# Side-chain choices in a nanobody against the DnaJ J domain

Target, the J domain of the chaperone DnaJ from Gluconacetobacter diazotrophicus: DYYAVLEVTRDANGDELKKAYRRLAMQYHPDRNPGDASAEARFKEINEAYDILKDEQKRAAYDRFG

Starting binder, a nanobody of 123 residues: QVQLQESGGGLVQPGGSLRLSCAASGFNFHNFALGWVRQAPGEGREWVSAIIGMLDETRYADSVKGRFTIARDNVKNTLYLLMDSLKSDDTAVYYCARSFDLEPTILEEYTYWGQGTQVTVSS

The predicted pose of the binder on its target:
């Protein structure tokens, strides 16, 4: 669940999504967590979730099918 | 194996234009903040411009604002710096670099650096 990955509710607006993304991306950034496979996996999930939810059309498709 | 390779530098007359390229490999280009930093002869490094990939946000130093444009091609994993209205003060080695920070104007936050490409604006 992409909303859970970003630690936001399903009604989050664009600003709330961006704020959550910025916080989590910094926390799990691979340059801040060298050699940490768990942080690397989390960073990839965070970027995947935001890439989908930031785009209104992709978000609508995700909410419908996803 | 994060790699950054700059190209496109050269000699240009004042008022001229150049396009710098930075080929990136070893990481998902879209997920990271990338920037251009320059170093004039005998000077320290000066941050020039950055793009914060996932946020689609761009930043410019005041010295280049209105003259330089940062751009990217996520399919080719290539960062560009389009330089117009070049001045002799723009003469420098230009580096492509990757930052761990989402406020990418702080040089200490850049962790991977290219080899640099020379830009010379002859007056």
């Amino acid at each position: 669940d992409y909303y859970a990955v970003l630690e936001v509710t399903r009604d989050a607006n664009g600003d709330e999504l961006k704020k959550a993304y910025r916080r989590l991306a910094m926390q799990y950034h691979p340059d801040r967590n060298p050699g940490d496979a768990s942080a690397e996996a989390r960073f990839k999930e965070i970027n995947e979730a935001y890439d989908i939810l930031k785009d209104e059309q992709k978000r609508a498709a995700y909410d419908r099918f996803g | 194996q994060v790699q950054l390779q700059e190209s496109g530098g050269g000699l240009v007359q004042p008022g001229g234009s150049l396009r710098l390229s930075c080929a990136a490999s070893g990481f998902n280009f879209h997920n990271f903040a990338l920037g251009w930093v320059r170093q004039a002869p005998g000077e320290g490094r000066e941050w020039v411009s950055a793009i914060i990939g996932m946020l689609d946000e761009t930043r410019y130093a005041d010295s280049v604002k209105g003259r330089f444009t940062i751009a990217r091609d996520n399919v080719k994993n290539t960062l560009y710096l389009l330089m117009d209205s070049l001045k002799s003060d723009d003469t420098a080695v230009y580096y492509c670099a990757r930052s761990f920070d989402l406020e990418p104007t702080i040089l200490e936050e850049y962790t991977y650096w290219g080899q640099g490409t020379q830009v010379t604006v002859s007056s």

The target's helices present basic Lys18, Arg22 and Lys54 alongside aromatic Tyr21, Phe43 and Tyr50, while a loop contributes His29, Pro30, Asp31 and Arg32. The nanobody meets this site with its binding loops, CDR1, CDR2 and CDR3.

All structures and binding effects here are computed rather than measured, so they may be mistaken. Numbering runs sequentially along each chain and follows no antibody scheme. Every change is made to the binder, in the best version so far, called the working design.

## Design 1

Problem: Determine whether a variant with tyrosine in place of Arg59 and alanine in place of Phe100 retains, exceeds or falls short of the starting design's predicted binding.

Solution: It falls short. Arg59 in CDR2 has no stable target contact, while Phe100 in CDR3 rests against the target's His29, Asp31 and Arg32. The variant cannot be placed reliably on the target, and neither change can be blamed alone.

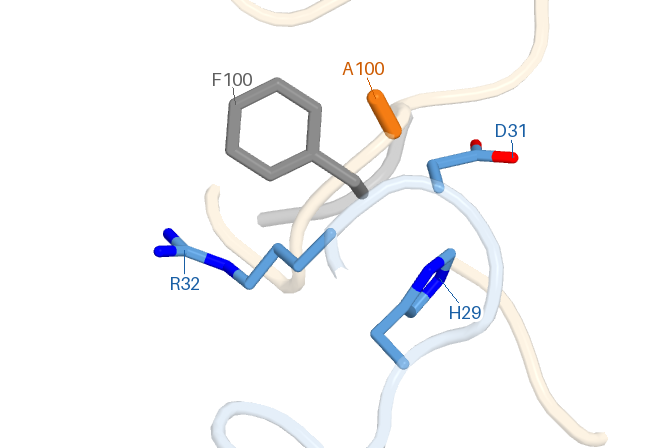
Alanine in place of Phe100, overlaid on the earlier pose by target His29, Asp31 and Arg32, with the old side chain gray, the new orange and target residues blue. Dashes in these pictures mark polar contacts in a single prediction; the discussion ignores those that don't recur across predictions.

## Design 2

Problem: Suppose the binder has lysine in place of Asn31. What happens to its predicted binding?

Solution: It probably weakens. Asn31 in CDR1 lies against the target's Phe43 and Asn47. A long, charged side chain may suit that partly aromatic spot poorly, though the variant's position is uncertain.

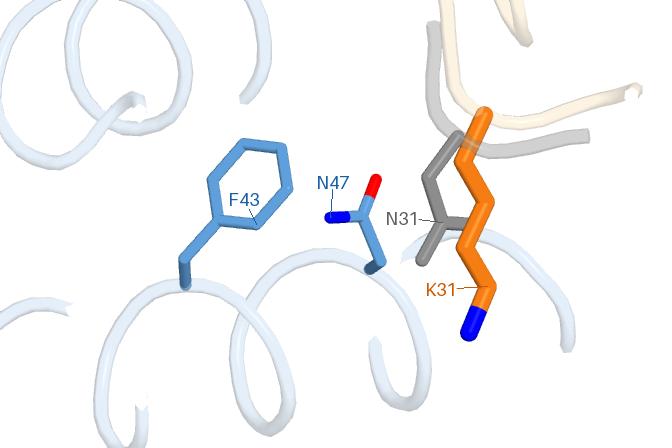
Lysine in place of Asn31, with target Phe43 and Asn47.

## Design 3

Problem: True or false: asparagine in place of Asp101, with phenylalanine in place of Leu102, costs the binder some predicted binding.

Solution: False; it gains predicted binding and becomes the working design. Position 101 in CDR3 only grazes the target's Met26, before and after. Position 102 keeps its packing and backbone hydrogen bond with target Arg22, but trades Met26 for Ala25. The ring may cover this helix better, or removing the neighbouring charge may help.

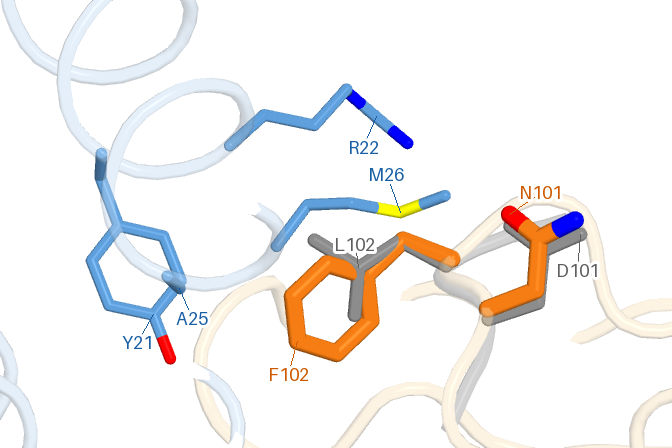
Phenylalanine in place of Leu102 and asparagine in place of Asp101, with target Tyr21, Arg22, Ala25 and Met26.

## Design 4

Problem: Classify the expected effect of tyrosine in place of Arg98 and aspartate in place of Glu103 as affinity-enhancing, affinity-reducing or neutral.

Solution: Strongly affinity-reducing, by prediction. In CDR3, Arg98 forms a salt bridge with target Asp31, and Glu103 with target Arg22. Tyrosine lacks the positive charge and aspartate has less reach, so either pairing could suffer, but no dependable structure shows this.

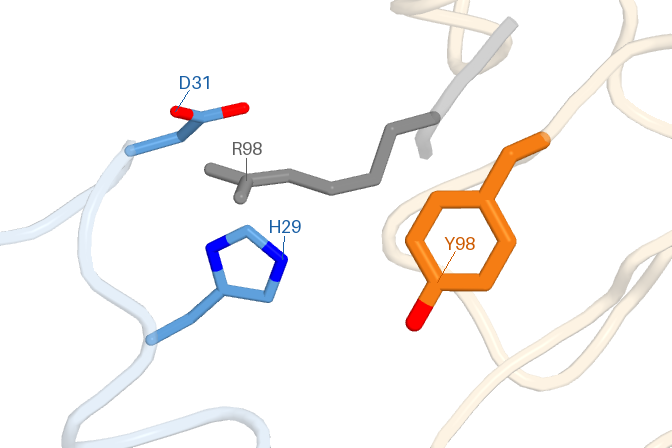
Tyrosine in place of Arg98, with target His29 and Asp31.

## Design 5

Problem: With glutamine in place of Glu57, is the variant predicted to bind more tightly than the working design?

Solution: No, the prediction is for far weaker binding. Glu57 in CDR2 forms salt bridges with the target's Lys18 and Arg22. Glutamine is similar in size but neutral, which points to the charge as the important feature, although the variant's own contacts are unresolved.

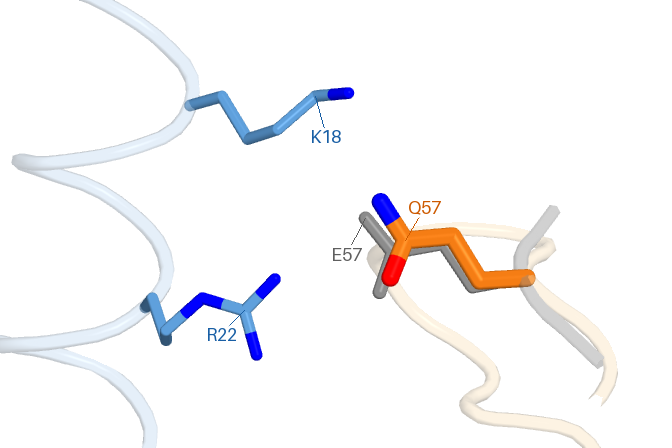
Glutamine in place of Glu57, overlaid on the earlier pose by target Lys18 and Arg22.

## Design 6

Problem: Determine whether a variant with serine in place of Asn31 and aspartate in place of Glu57 retains, exceeds or falls short of the working design's predicted binding.

Solution: It falls far short, with no trustworthy placement. Both side chains shorten: serine may cover less of the target's Phe43 and Asn47, and aspartate, though still negative, may struggle to reach target Lys18 and Arg22.

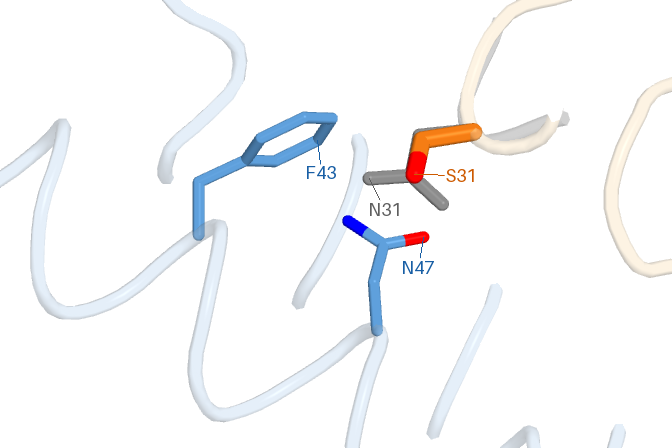
Serine in place of Asn31, with target Phe43 and Asn47.

## Design 7

Problem: Suppose the binder has histidine in place of Met54 and leucine in place of Asn101. What happens to its modelled binding?

Solution: It probably weakens greatly. Met54 in CDR2 nestles among the target's Tyr21, Asn47, Tyr50, Asp51 and Lys54, with a backbone hydrogen bond to the last. Asn101 merely brushes target Met26. Rigid, polar histidine is a plausible misfit where flexible methionine sits, but the changes come together and the new arrangement is unclear.

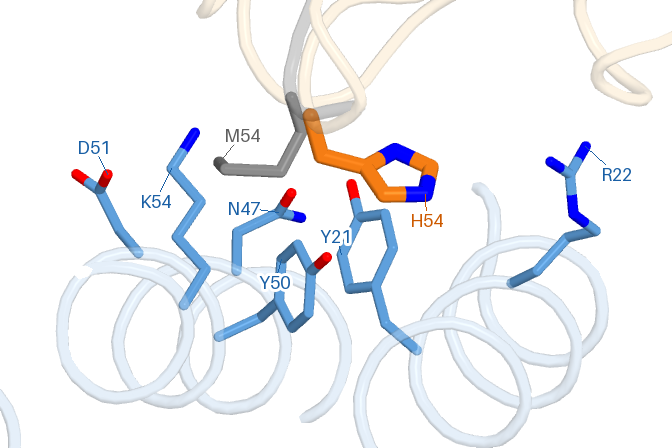
Histidine in place of Met54, overlaid on the earlier pose by target Tyr21, Asn47, Tyr50, Asp51 and Lys54.

## Design 8

Problem: True or false: leucine in place of Phe32, with valine in place of Phe100, costs the binder some predicted binding.

Solution: True, and the predicted loss is large. Phe32 in CDR1 sits against the target's His29, Pro30 and Phe43, while Phe100 meets target His29 and Arg32. Leucine may not reproduce the ring packing at position 32, but the variant has no convincing fit from which to judge either change.

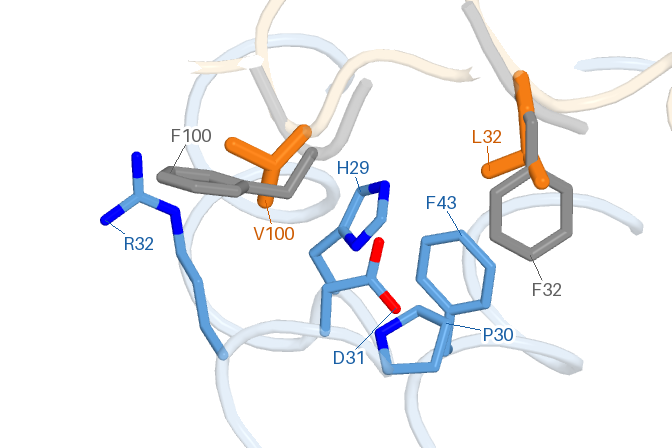
Valine in place of Phe100 and leucine in place of Phe32, with target His29, Pro30, Arg32 and Phe43.

## Design 9

Problem: Classify the expected effect of tyrosine in place of Asp56 and isoleucine in place of Phe102 as affinity-enhancing, affinity-reducing or neutral.

Solution: Sharply affinity-reducing, as computed. Asp56 in CDR2 skims target Lys54, while Phe102 lies on target Arg22 and Ala25. Losing a negative charge near lysine could matter, as could trading a flat ring for a branched chain. The variant's geometry is too uncertain to decide.

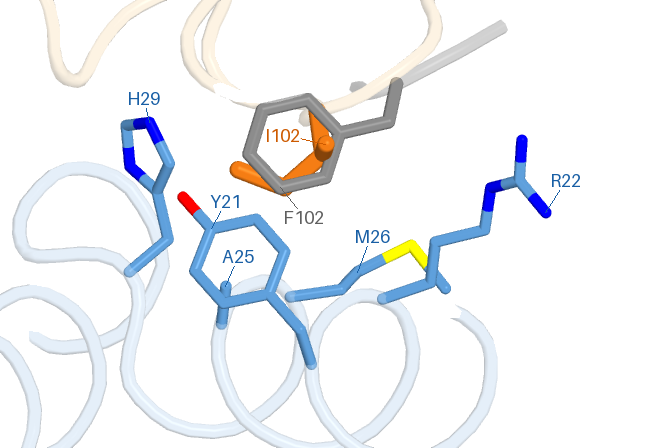
Isoleucine in place of Phe102, with target Tyr21, Arg22, Ala25 and Met26.

## Design 10

Problem: With threonine in place of Phe32 and glutamine in place of Leu55, is the variant predicted to bind more tightly than the working design?

Solution: No, it is expected to bind far less tightly. Phe32 covers the target's His29, Pro30 and Phe43, and Leu55 in CDR2 contacts target Lys18, Tyr21 and Tyr50. Polar replacements probably serve these ring-rich patches poorly, though no reliable complex emerges.

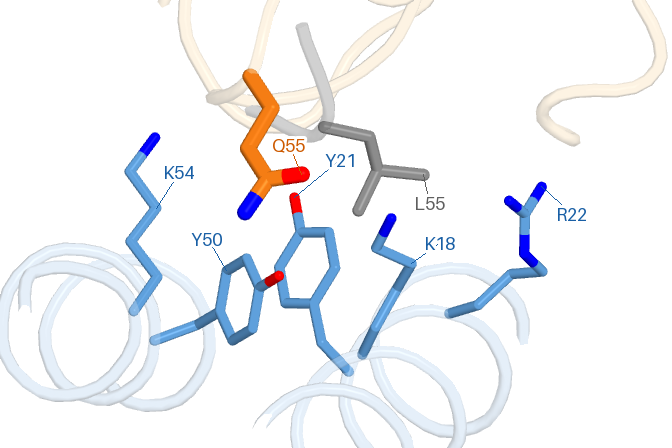
Glutamine in place of Leu55, overlaid on the earlier pose by target Lys18, Tyr21 and Tyr50.

## Design 11

Problem: Determine whether a variant with glutamine in place of Arg98 and methionine in place of Phe100 retains, exceeds or falls short of the working design's predicted binding.

Solution: It falls far short, and its placement is doubtful. As in design 4, the charge that pairs with target Asp31 disappears. That shared loss suggests Arg98 matters, although altered packing against target His29 and Arg32 could contribute.

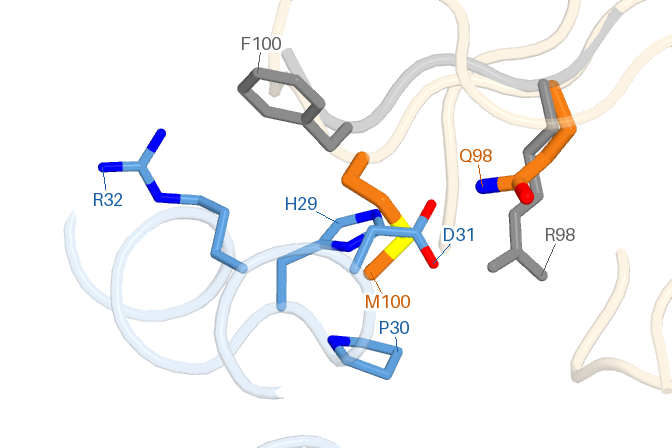
Methionine in place of Phe100 and glutamine in place of Arg98, overlaid on the earlier pose by target His29, Asp31 and Arg32.

## Design 12

Problem: Suppose the binder has glutamine in place of Asn31 and isoleucine in place of Phe32. What happens to its predicted binding?

Solution: It probably drops steeply. Both original residues touch the target's Phe43. Lengthening one and removing the other's ring may spoil their joint fit, but the new contacts cannot be established.

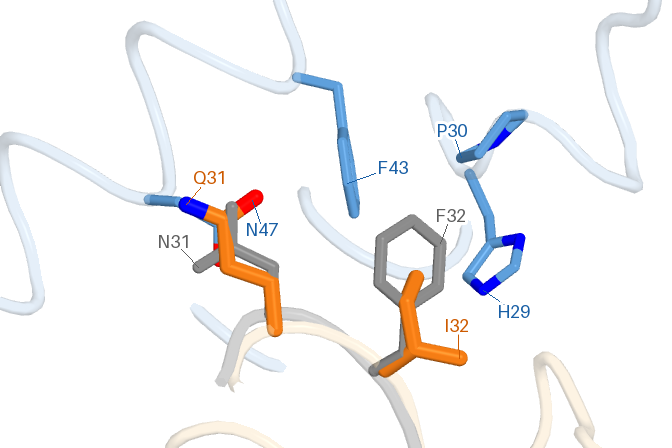
Isoleucine in place of Phe32 and glutamine in place of Asn31, with target His29, Pro30, Phe43 and Asn47.

## Design 13

Problem: True or false: arginine in place of Phe32, with leucine in place of Phe100, costs the binder some predicted binding.

Solution: True, much predicted binding is lost, and no clear binding mode appears. Both rings beside target His29 go, and arginine brings a charge to a position that faces target Pro30 and Phe43. Each design lacking Phe32 fares far worse, suggesting that its ring matters, though each also carries another change.

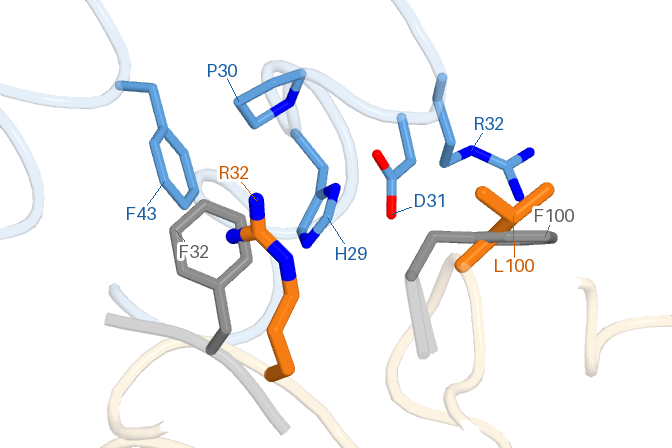
Arginine in place of Phe32 and leucine in place of Phe100, with target His29, Pro30, Arg32 and Phe43.

## Design 14

Problem: Classify the expected effect of isoleucine in place of Asn31 as affinity-enhancing, affinity-reducing or neutral.

Solution: Affinity-reducing, by prediction. Isoleucine meets the target's Phe43 and Asn47 just as asparagine does, so the contacts do not explain the loss. With lysine also worse, and serine and glutamine in losing pairs, asparagine's particular size and polarity may be preferred.

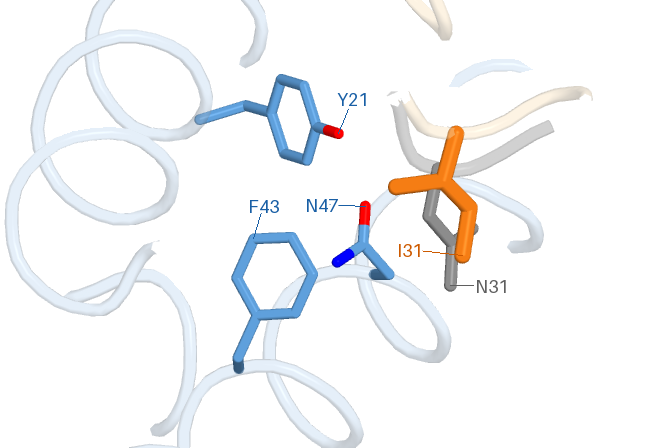
Isoleucine in place of Asn31, with target Tyr21, Phe43 and Asn47.

## Design 15

Problem: With alanine in place of Phe100, is the variant predicted to bind more tightly than the working design?

Solution: Yes, it is predicted to bind far more tightly, and it becomes the working design. Phenylalanine leans on the target's His29 and Arg32; alanine instead lies against target Asp31 and makes a backbone hydrogen bond to Arg32. The binder's Glu109 also gains a salt bridge to that arginine. Removing bulk may let CDR3 settle against the target loop in a way that valine, methionine and leucine, tried only in pairs, perhaps cannot.

Design 1 contains the same alanine, but also has Tyr59 and lacks Asn101 and Phe102. A losing pair can therefore contain a change that helps in another setting.

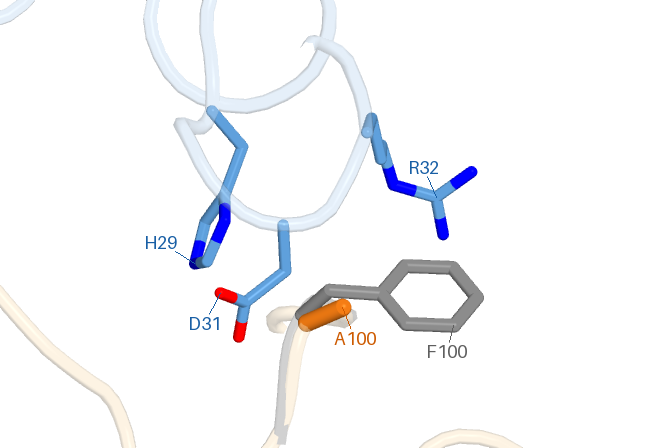
Alanine in place of Phe100, with target His29, Asp31 and Arg32.

## Design 16

Problem: Determine whether a variant with tryptophan in place of Asp56 and leucine in place of Thr111 retains, exceeds or falls short of the working design's predicted binding.

Solution: It falls far short. In the current working design, Asp56 forms a salt bridge with target Lys54, which tryptophan hardly reaches. In CDR3, leucine keeps Thr111's packing against target Asp31 but loses its hydrogen bond. The binder's Asn101 also stops resting on target Met26. Any of these losses may contribute.

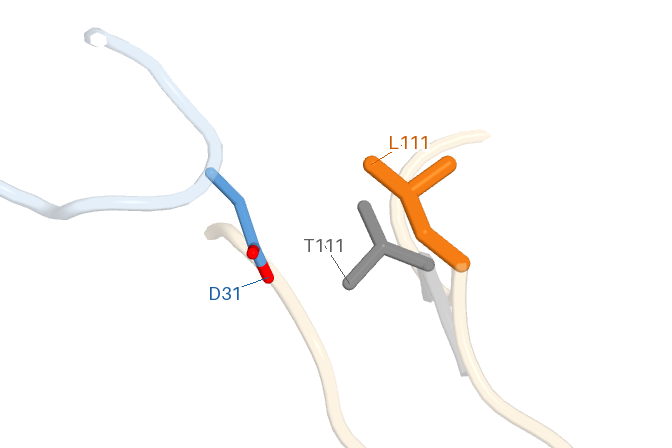
Leucine in place of Thr111, with target Asp31.

## Design 17

Problem: Suppose the binder has asparagine in place of His30 and valine in place of Thr111. What happens to its predicted binding?

Solution: It likely improves, and both changes are kept. His30 in CDR1 only grazes target Asp51, and asparagine has no consistent contact. Valine, shaped much like threonine, stays against target Asp31 without the hydrogen bond. These contacts leave the gain unexplained, but suggest that this bond is dispensable and that design 16 suffers for another reason.

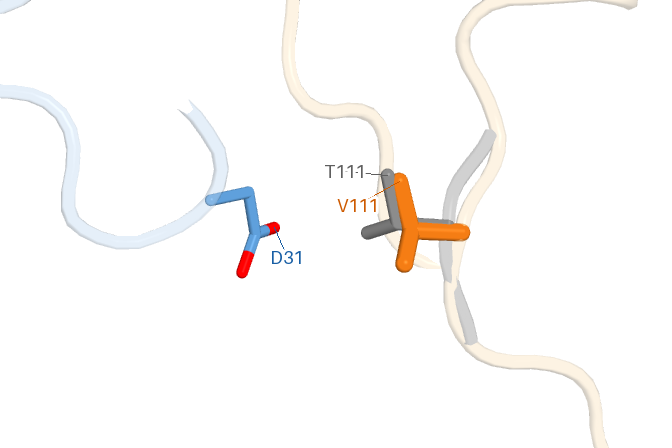
Valine in place of Thr111, with target Asp31.

## What the predictions favor

Design 17 is the best overall, with a confidently modelled interface and far better predicted binding than the start. It carries Asn30, Ala100, Asn101, Phe102 and Val111.

Final binder: QVQLQESGGGLVQPGGSLRLSCAASGFNFNNFALGWVRQAPGEGREWVSAIIGMLDETRYADSVKGRFTIARDNVKNTLYLLMDSLKSDDTAVYYCARSANFEPTILEEYVYWGQGTQVTVSS

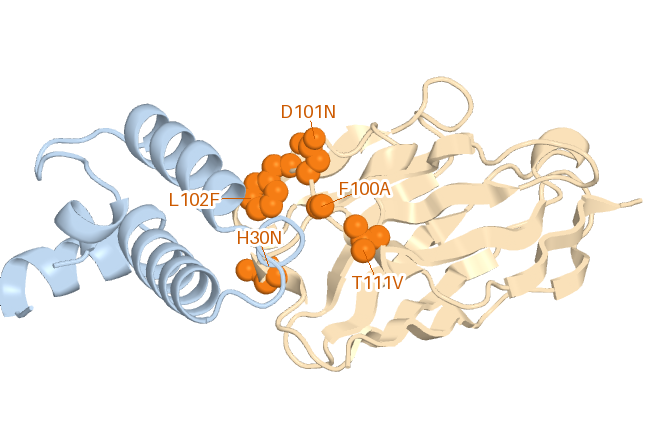
The whole final complex, with the target pale blue, the binder pale orange and side chains that differ from the start as orange spheres.

The predictions favor nonpolar packing on the target's rings: binder Phe32 against His29, Pro30 and Phe43, binder Met54 and Leu55 against Tyr21 and Tyr50, and binder Phe102 against Tyr21 and Ala25. Support for each comes from paired changes.

They also favor complementary charges: binder Glu57 for the target's Lys18 and Arg22, binder Arg98 for its Asp31, and binder Glu109 for its Arg32. Single changes give the clearest guidance, pointing to a negative charge at binder position 57, compact, polar asparagine at 31 and small alanine at 100. Valine suffices at 111.

On these predictions, the changes to avoid in the binder are neutralizing Glu57 or replacing Asn31 and, less certainly, removing Arg98's charge or Phe32's ring, shortening Glu57, making Met54 or Leu55 polar, or putting a bulky aromatic in place of Asp56.